# Antibody replacements at a phage tail protein surface

A tryptophan sits on a helix beside strands rich in charged residues, marking this site on a phage tail protein from Oscillospiraceae. All structures and binding outcomes here are computed, not measured.

Target: MSKKGKIKLDIGTRSFYMDGVKRSGGYIQEETKAVNGILRNISGKAAEIFQFSGRIAPSDKAYAWAALSENGGKTINFTADGVLYSGYILSEIEMDFQPDRMIGSLMIKLRGAE

Starting antibody Fv: VH: EVQLVESGGGLVQPGGSLRLSCATSGYSFRSYYIHWVRQAPGKGLEWVASIDPVEDIINYNQRFKGRFTISLDKSKRTAYLQMNSLRAEDTAVYYCASSVFYKLEYWGQGTLVTVSS VL: DIQMTQSPSSLSASVGDRVTITCRASQSLDNGYKFLVHWYQQKPGKAPKVLISYISRLQSGVPSRFSGSGSGTDFTLTISSLQPEDFATYYCQHYRKKLLTFGQGTKVEIK

A model of the two together, with the target as the first chain:
Amino acid sequence: MSKKGKIKLDIGTRSFYMDGVKRSGGYIQEETKAVNGILRNISGKAAEIFQFSGRIAPSDKAYAWAALSENGGKTINFTADGVLYSGYILSEIEMDFQPDRMIGSLMIKLRGAE
Amino acid sequence: EVQLVESGGGLVQPGGSLRLSCATSGYSFRSYYIHWVRQAPGKGLEWVASIDPVEDIINYNQRFKGRFTISLDKSKRTAYLQMNSLRAEDTAVYYCASSVFYKLEYWGQGTLVTVSS
Amino acid sequence: DIQMTQSPSSLSASVGDRVTITCRASQSLDNGYKFLVHWYQQKPGKAPKVLISYISRLQSGVPSRFSGSGSGTDFTLTISSLQPEDFATYYCQHYRKKLLTFGQGTKVEIK
Repeated sequence: MSKKGKIKLDIGTRSFYMDGVKRSGGYIQEETKAVNGILRNISGKAAEIFQFSGRIAPSDKAYAWAALSENGGKTINFTADGVLYSGYILSEIEMDFQPDRMIGSLMIKLRGAE
Repeated sequence: EVQLVESGGGLVQPGGSLRLSCATSGYSFRSYYIHWVRQAPGKGLEWVASIDPVEDIINYNQRFKGRFTISLDKSKRTAYLQMNSLRAEDTAVYYCASSVFYKLEYWGQGTLVTVSS
Repeated sequence: DIQMTQSPSSLSASVGDRVTITCRASQSLDNGYKFLVHWYQQKPGKAPKVLISYISRLQSGVPSRFSGSGSGTDFTLTISSLQPEDFATYYCQHYRKKLLTFGQGTKVEIK
């Protein structure tokens, strides 16, 4: 698949080159008053849900399903464009092939485990 | 410990209404879809509805759309099933269950709804 | 919508027998959704529990005598050597486009 201009999504031993990502439900930086007056921020997940969208050739169906079989429903880490995100669950892989189209759509969703 | 606890079942007359509750604890509430699944006596499992606590996405089995409404109180970590215009065929044990990938990993004990004169 | 039809509706078998339960989808699942088939065990008076997820992945604590396979329209749960504790009803379940469908169930009775 073409890699230029795409988001490289790494899940386990599998890589996907996605066209876009939607992020939702992320943590807002939270101020917590400390006993000694030092502000502490809660840091963690960039978002509660990452939804990646892209295209997939029919010949790549087995490769995409292998990611689901190996990692689906487990708490995992993933990498998107080299940035590591920890503590996520691979919660969906959806592929949709129209009868008269050579390229299908691919959606991959990751949800924060915590 | 992961727990889902249904309540609100009971005896109701045909045409009546009933609200079921599903209190959840022991896991990241925002990471899981909440589902209602029912089972009539001696019958199989029938999926009713689901709700996503983050995106507020609701899905219904079309057989129940319009009569049953799923909702969520995020602060109480509690899902609800409002059942209206009840019929004898709605007599069943109602389970709540939670899923990440529509694999219903955690289940409550169920609550019995009996619709009878 | 995809319908999931299980066969048989019930069966009776002896301890040690190989038992096979089939779940057939009303259309091929190879069109991008085949790995969203799960199997549940339900004992009388209890809530169901997941046995096998994603066609063939055993849940933690499930004995290795259970296995799952399938593609296209046909999916199978196999118990290689039936044990007394396997008396239960088994359900397949499919997810597609945010909708869940259960098979009608297969009751397994031990002779």

HC and LC mark the binder's heavy and light chains, each numbered sequentially; residues without a chain label belong to the target. Each mutant is built on the current lead, the best design so far, which is initially the starting antibody.

1. Q: Is this binder improved by HC V54T+F101R+Y102W with LC Y33F?

A: It appears not; predicted binding worsens greatly. In the current lead, HC Val54 rests against Glu48 and Ile49, and HC Phe101 against Leu68, Gly72, Ser91 and Glu92. HC Tyr102 grazes Glu92, while LC Tyr33 grazes Trp65 and Met95. The mutant cannot be placed reliably on the target. Making two nonpolar contact residues polar or charged may be costly, but no replacement can be blamed individually.

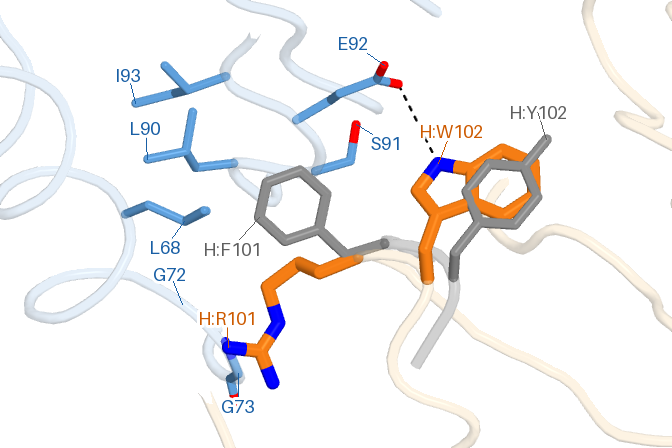
HC F101R+Y102W near Leu68, Gly72, Ser91 and Glu92, with old side chains gray, new ones orange and target residues blue. Here and below, any dashes link polar atoms that lie close in one sampled model; some don't hold up in repeat predictions, and the text doesn't count them.

2. Q: Is HC Y102R beneficial, detrimental or neutral?

A: Strongly detrimental, by prediction. HC Tyr102, in CDR-H3, only brushes Glu92, and arginine might seem a natural partner for that acid. Yet no dependable complex emerges. So light a contact does not explain the loss; perhaps the ring supports the loop's shape.

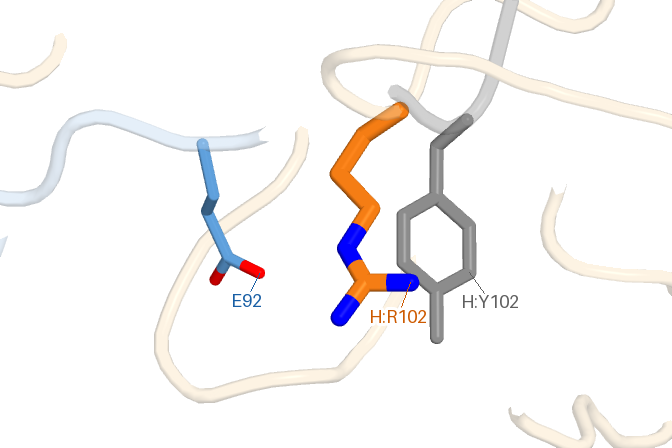
HC Y102R beside Glu92.

3. Q: How does HC Y33L+Y102S with LC D30N+R57H compare with the current lead in affinity?

A: It is predicted to fall far short. In the current lead, HC Tyr33 lies against Arg111, HC Tyr102 is near Glu92, LC Asp30 makes a backbone hydrogen bond to Lys61, and LC Arg57 skims the stretch from Leu68 to Gly72. The mutant's placement is too uncertain to assign new contacts. Losing two aromatic rings is a possible cause, though the four effects cannot be separated.

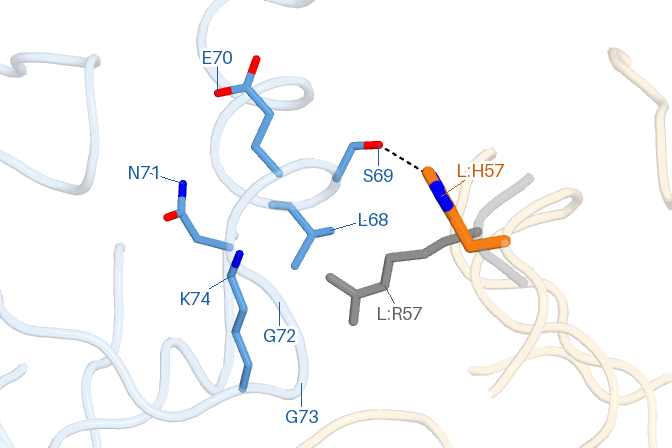
LC R57H beside the target stretch from Leu68 to Lys74.

4. Q: What is the effect of LC Y54I on binding?

A: Favourable: modelled binding improves. This CDR-L2 position trades tyrosine's contact with Leu68 for isoleucine's with Ser69. Elsewhere, HC Glu55 gains a hydrogen bond to Ser24 and HC Phe101 forms a backbone-to-backbone bond with Ser91, although HC Tyr33 loses its packing against Arg111. A smaller, branched side chain may let the antibody settle better against the helix. This mutant becomes the current lead.

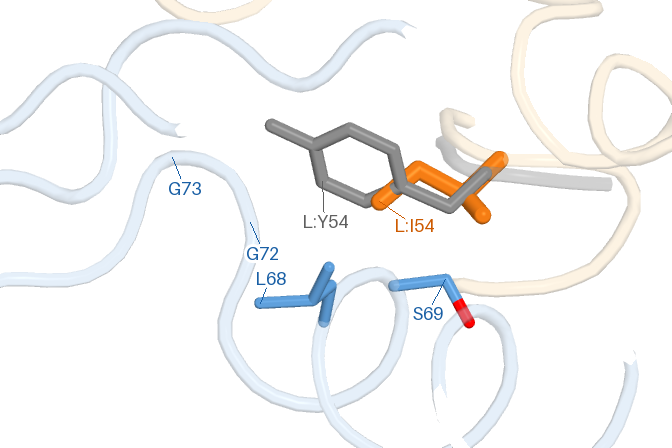
LC Y54I near Leu68, Ser69, Gly72 and Gly73.

5. Q: Does LC L36P improve the binder?

A: It appears not; predicted binding is about the same. LC Leu36, in CDR-L1, leans on Trp65, whereas proline has no lasting target contact. LC Ile54 now reaches Trp65, which may make up the difference. The current lead stays.

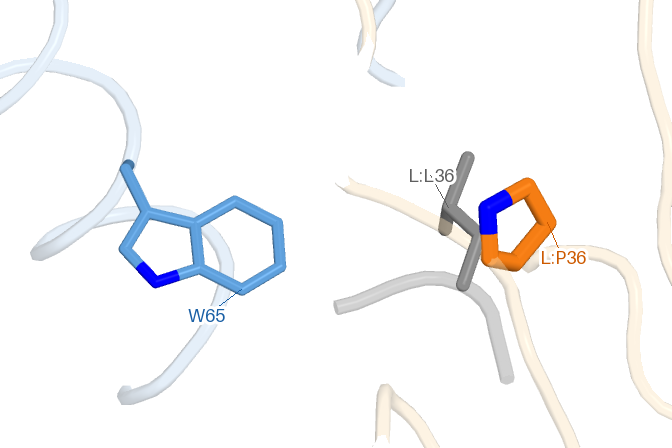
LC L36P beside Trp65.

6. Q: Which label fits LC K34M: beneficial, detrimental or neutral?

A: Neutral, in the model. LC Lys34 only grazes Trp65, while methionine settles against both Trp65 and Glu94. An uncharged, flexible chain suits an aromatic neighbour, but the added contact brings no evident gain, and the replacement is not kept.

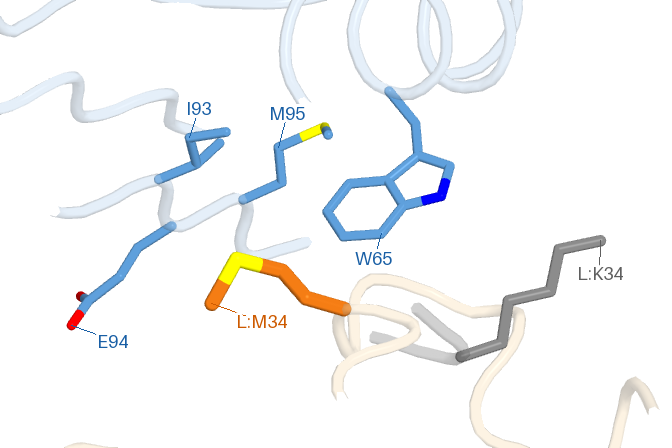
LC K34M near Trp65 and Glu94, with the old binder laid onto the new pose.

7. Q: How does the affinity of LC N31K compare with that of the current lead?

A: It is expected to fall short. LC Asn31 lightly touches Lys61 and Phe97; lysine keeps only the slight contact with Lys61, bringing two positive charges together, which may be unfavourable. LC Arg57 also loses its hydrogen bond to the Gly72 backbone, and HC Ser28 shifts its bond from the backbone of Glu114 to that of Ala113. The current lead is unchanged.

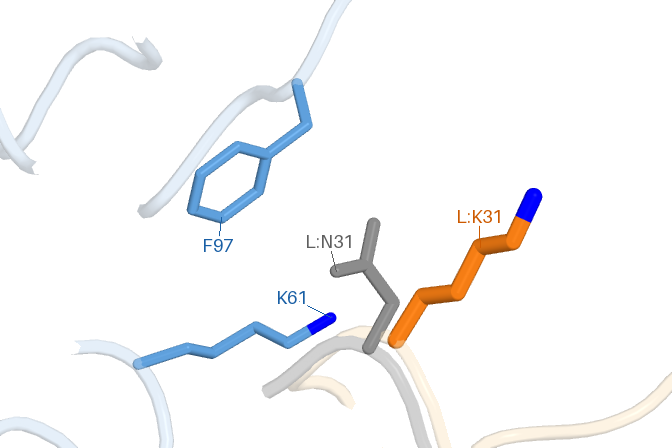
LC N31K near Lys61 and Phe97.

8. Q: What does HC S28Y+R30Y with LC F35Y+V37L do to binding?

A: The predicted effect is favourable. In CDR-H1, HC Ser28 offers only a hydrogen bond to the Glu114 backbone. Tyrosine there bonds to Lys45 and Glu48 and spreads across Glu48, Gly112, Ala113 and Glu114. HC Tyr30 gives up arginine's salt bridge and packing with Glu48 but retains the backbone bond to Arg111. LC Tyr35 loses phenylalanine's contacts with Trp65 and Ser69, and LC position 37 has no persistent target contact either way. Among other shifts, HC Tyr102 gains a hydrogen bond to Glu94. The broad reach of HC Tyr28 is a plausible source of the gain, but it is not tested alone. All four replacements carry forward.

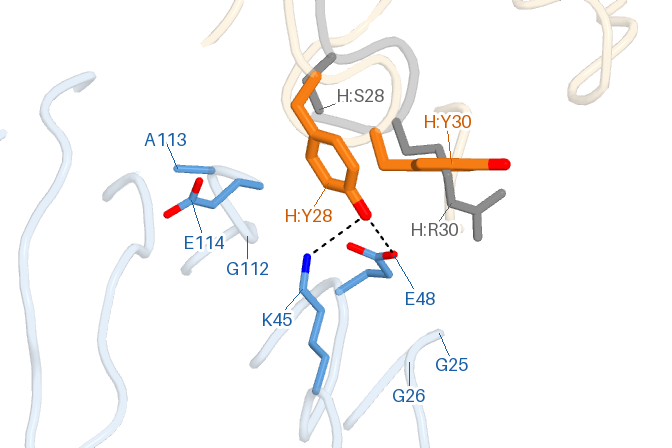
HC S28Y+R30Y near Lys45, Glu48, Gly112, Ala113 and Glu114.

9. Q: Is the binder improved by HC S99L with LC K34V?

A: It appears so; computed binding strengthens. HC position 99 makes no sustained target contact as serine or leucine. In the current lead, LC Lys34 now contacts Trp65, bonds to the Ile93 backbone and forms a salt bridge with Glu94; valine keeps only the Trp65 contact. HC Tyr32 gains Ile89, HC Val100 moves from Ser91 to Gly73, and LC Gly32 makes a backbone bond to Lys61. Hydrogen bonds from HC Tyr33 to Glu92 and HC Phe101 to Ser91 disappear. The direct contacts do not explain the gain, which may come from resettled loops. Both replacements enter the current lead.

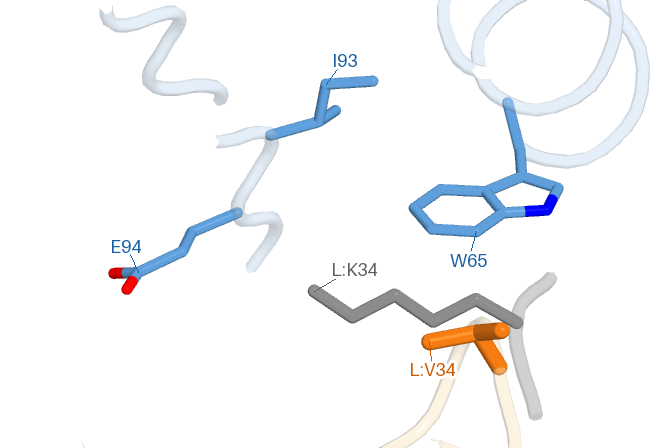
LC K34V near Trp65, Ile93 and Glu94.

10. Q: Should HC Y30D be called beneficial, detrimental or neutral?

A: Severely detrimental, according to the prediction. HC Tyr30 now rests on Glu48, while aspartate finds no stable partner. Neighbouring HC Tyr28 loses its hold on Glu48 and Gly112, and new polar contacts from HC Tyr33 to Glu92 and Arg111, and from HC Glu55 to Arg111, do not compensate. Since arginine and tyrosine are both accommodated here, a short acidic side chain is probably repelled by Glu48.

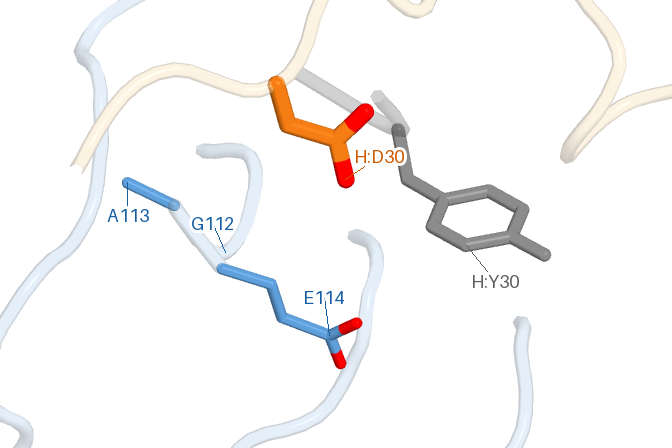
HC Y30D near Gly112, Ala113 and Glu114, with the old binder laid onto the new pose.

11. Q: Where does HC Y28R+V54I+Y102F with LC V34P stand against the current lead?

A: Its modelled affinity is far lower. HC Arg28 touches only Ala113, giving up tyrosine's hydrogen bond to Glu48 and most of its packing. HC Ile54 keeps Glu48 and Ile49 but exchanges Ser24 for Gly25. HC Phe102 keeps Glu92 and adds Trp65, Ser91 and Ile93, yet lacks the hydroxyl and loses the hydrogen bond to the Ile93 backbone. LC Pro34 still meets Trp65, but LC Gly32 loses its bond to Lys61 and LC Tyr33 its bond to Ile93. The lost hydrogen bonds may together outweigh the new packing.

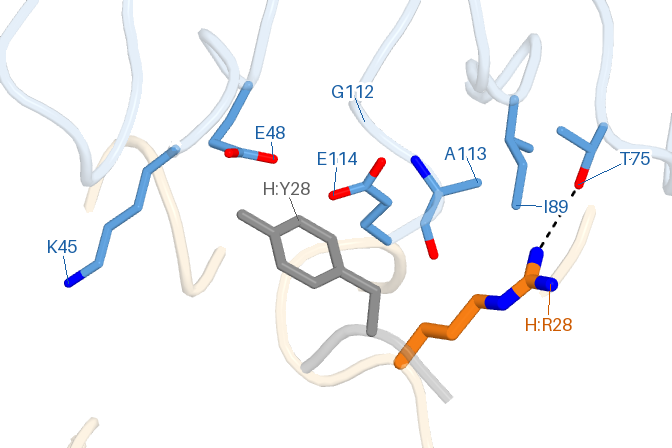
HC Y28R near Lys45, Glu48, Gly112, Ala113 and Glu114.

12. Q: How is binding affected by HC Y33F+F101Y with LC G32L+R57I?

A: Unfavourably: predicted binding suffers badly. In the current lead, HC Tyr33 lies against Arg111, and HC Phe101 nestles among Trp65, Ser69, Gly72, Gly73 and Ile93. LC Gly32 bonds through its backbone to Lys61, and LC Arg57 hydrogen-bonds to the side chain and backbone of Ser69. The model finds no convincing arrangement for the mutant. An added hydroxyl could crowd the HC Phe101 site, leucine could strain a loop built around glycine, and isoleucine cannot make arginine's side-chain bonds. Which matters most is unresolved.

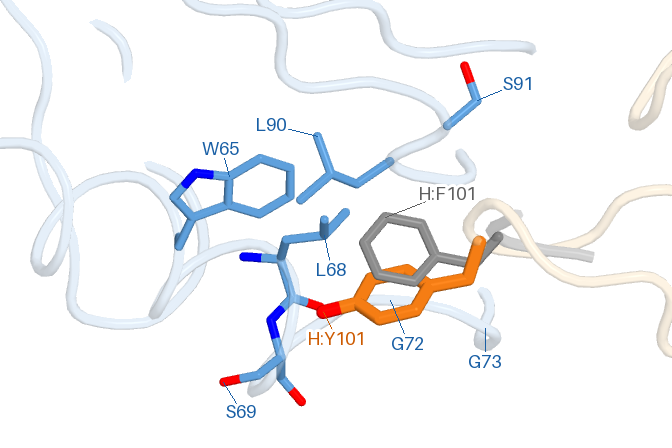
HC F101Y near Trp65, Leu68, Ser69, Gly72 and Gly73.

13. Q: Does HC Y28F+Y32R+D52Y+V54A make a better binder?

A: It appears not; expected binding drops sharply. The replacements remove the hydroxyl of HC Tyr28 facing Glu48, the ring of HC Tyr32 against Ile89, and the salt bridge from HC Asp52 to Arg111. They also shorten HC Val54, which touches Ser24, Glu48 and Ile49. With no trustworthy complex to inspect, any of these losses could contribute.

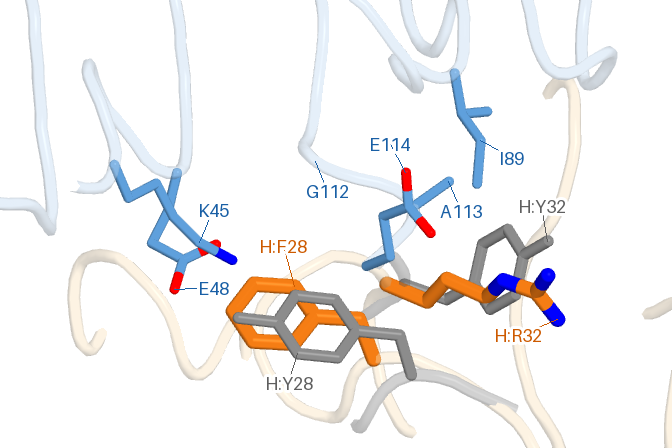
HC Y28F+Y32R near Glu48, Ile89 and Glu114, with the mutant laid onto the earlier design's pose.

14. Q: Is HC V54Y with LC V34L beneficial, detrimental or neutral?

A: It is predicted to be highly detrimental. HC Val54 fits against Ser24, Glu48 and Ile49, and LC Val34 against Trp65. Both side chains grow, and the mutant's position on the target becomes uncertain. Since LC position 34 accepts the longer lysine and methionine in earlier designs, crowding by HC Tyr54 seems the likelier cause, though it is not isolated.

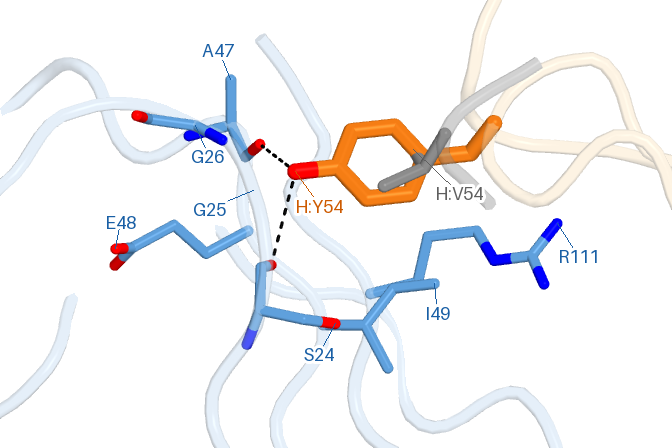
HC V54Y near Ser24, Gly25, Glu48 and Ile49.

The best design overall is mutant 9, which carries HC S28Y+R30Y+S99L and LC K34V+F35Y+V37L+Y54I. It has a confidently modelled interface and is predicted to bind far better than the starting antibody.

Final antibody Fv: VH: EVQLVESGGGLVQPGGSLRLSCATSGYYFYSYYIHWVRQAPGKGLEWVASIDPVEDIINYNQRFKGRFTISLDKSKRTAYLQMNSLRAEDTAVYYCASLVFYKLEYWGQGTLVTVSS VL: DIQMTQSPSSLSASVGDRVTITCRASQSLDNGYVYLLHWYQQKPGKAPKVLISIISRLQSGVPSRFSGSGSGTDFTLTISSLQPEDFATYYCQHYRKKLLTFGQGTKVEIK

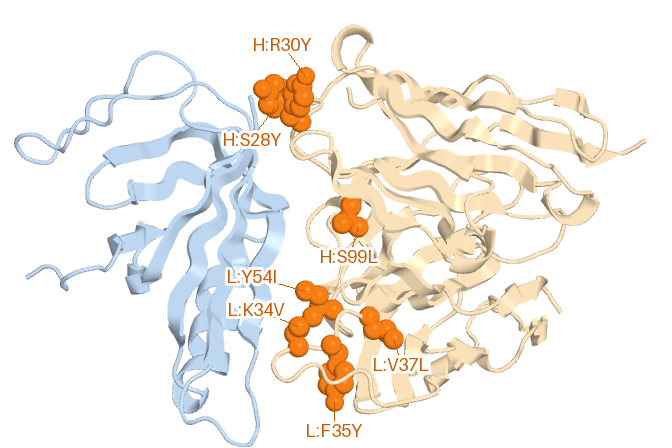
The whole final complex, with the target pale blue, the binder pale orange and side chains that differ from the start as orange spheres.

Around Glu48 and the target's C-terminal end, the predictions favour tyrosines at HC 28 and HC 30, with compact HC Val54 against Ile49. The target's basic residues are met by acids: HC Asp52 for Arg111, and HC Glu55 for Lys22 and Lys109. Around Trp65 and Ile93, the favoured design offers the nonpolar ring of HC Phe101, along with HC Tyr102 and LC Tyr33, which both hydrogen-bond to the Ile93 backbone. Along the helix, it uses isoleucine at LC 54, LC Arg57 for Ser69 and the backbone of LC Gly32 for Lys61, while LC 34 and LC 36 allow some variation.

Single replacements argue against aspartate at HC 30, arginine at HC 102 and lysine at LC 31. With less certainty, because the evidence comes from combined replacements, the predictions also discourage bulk at HC 54 and giving up HC Tyr28 or HC Phe101.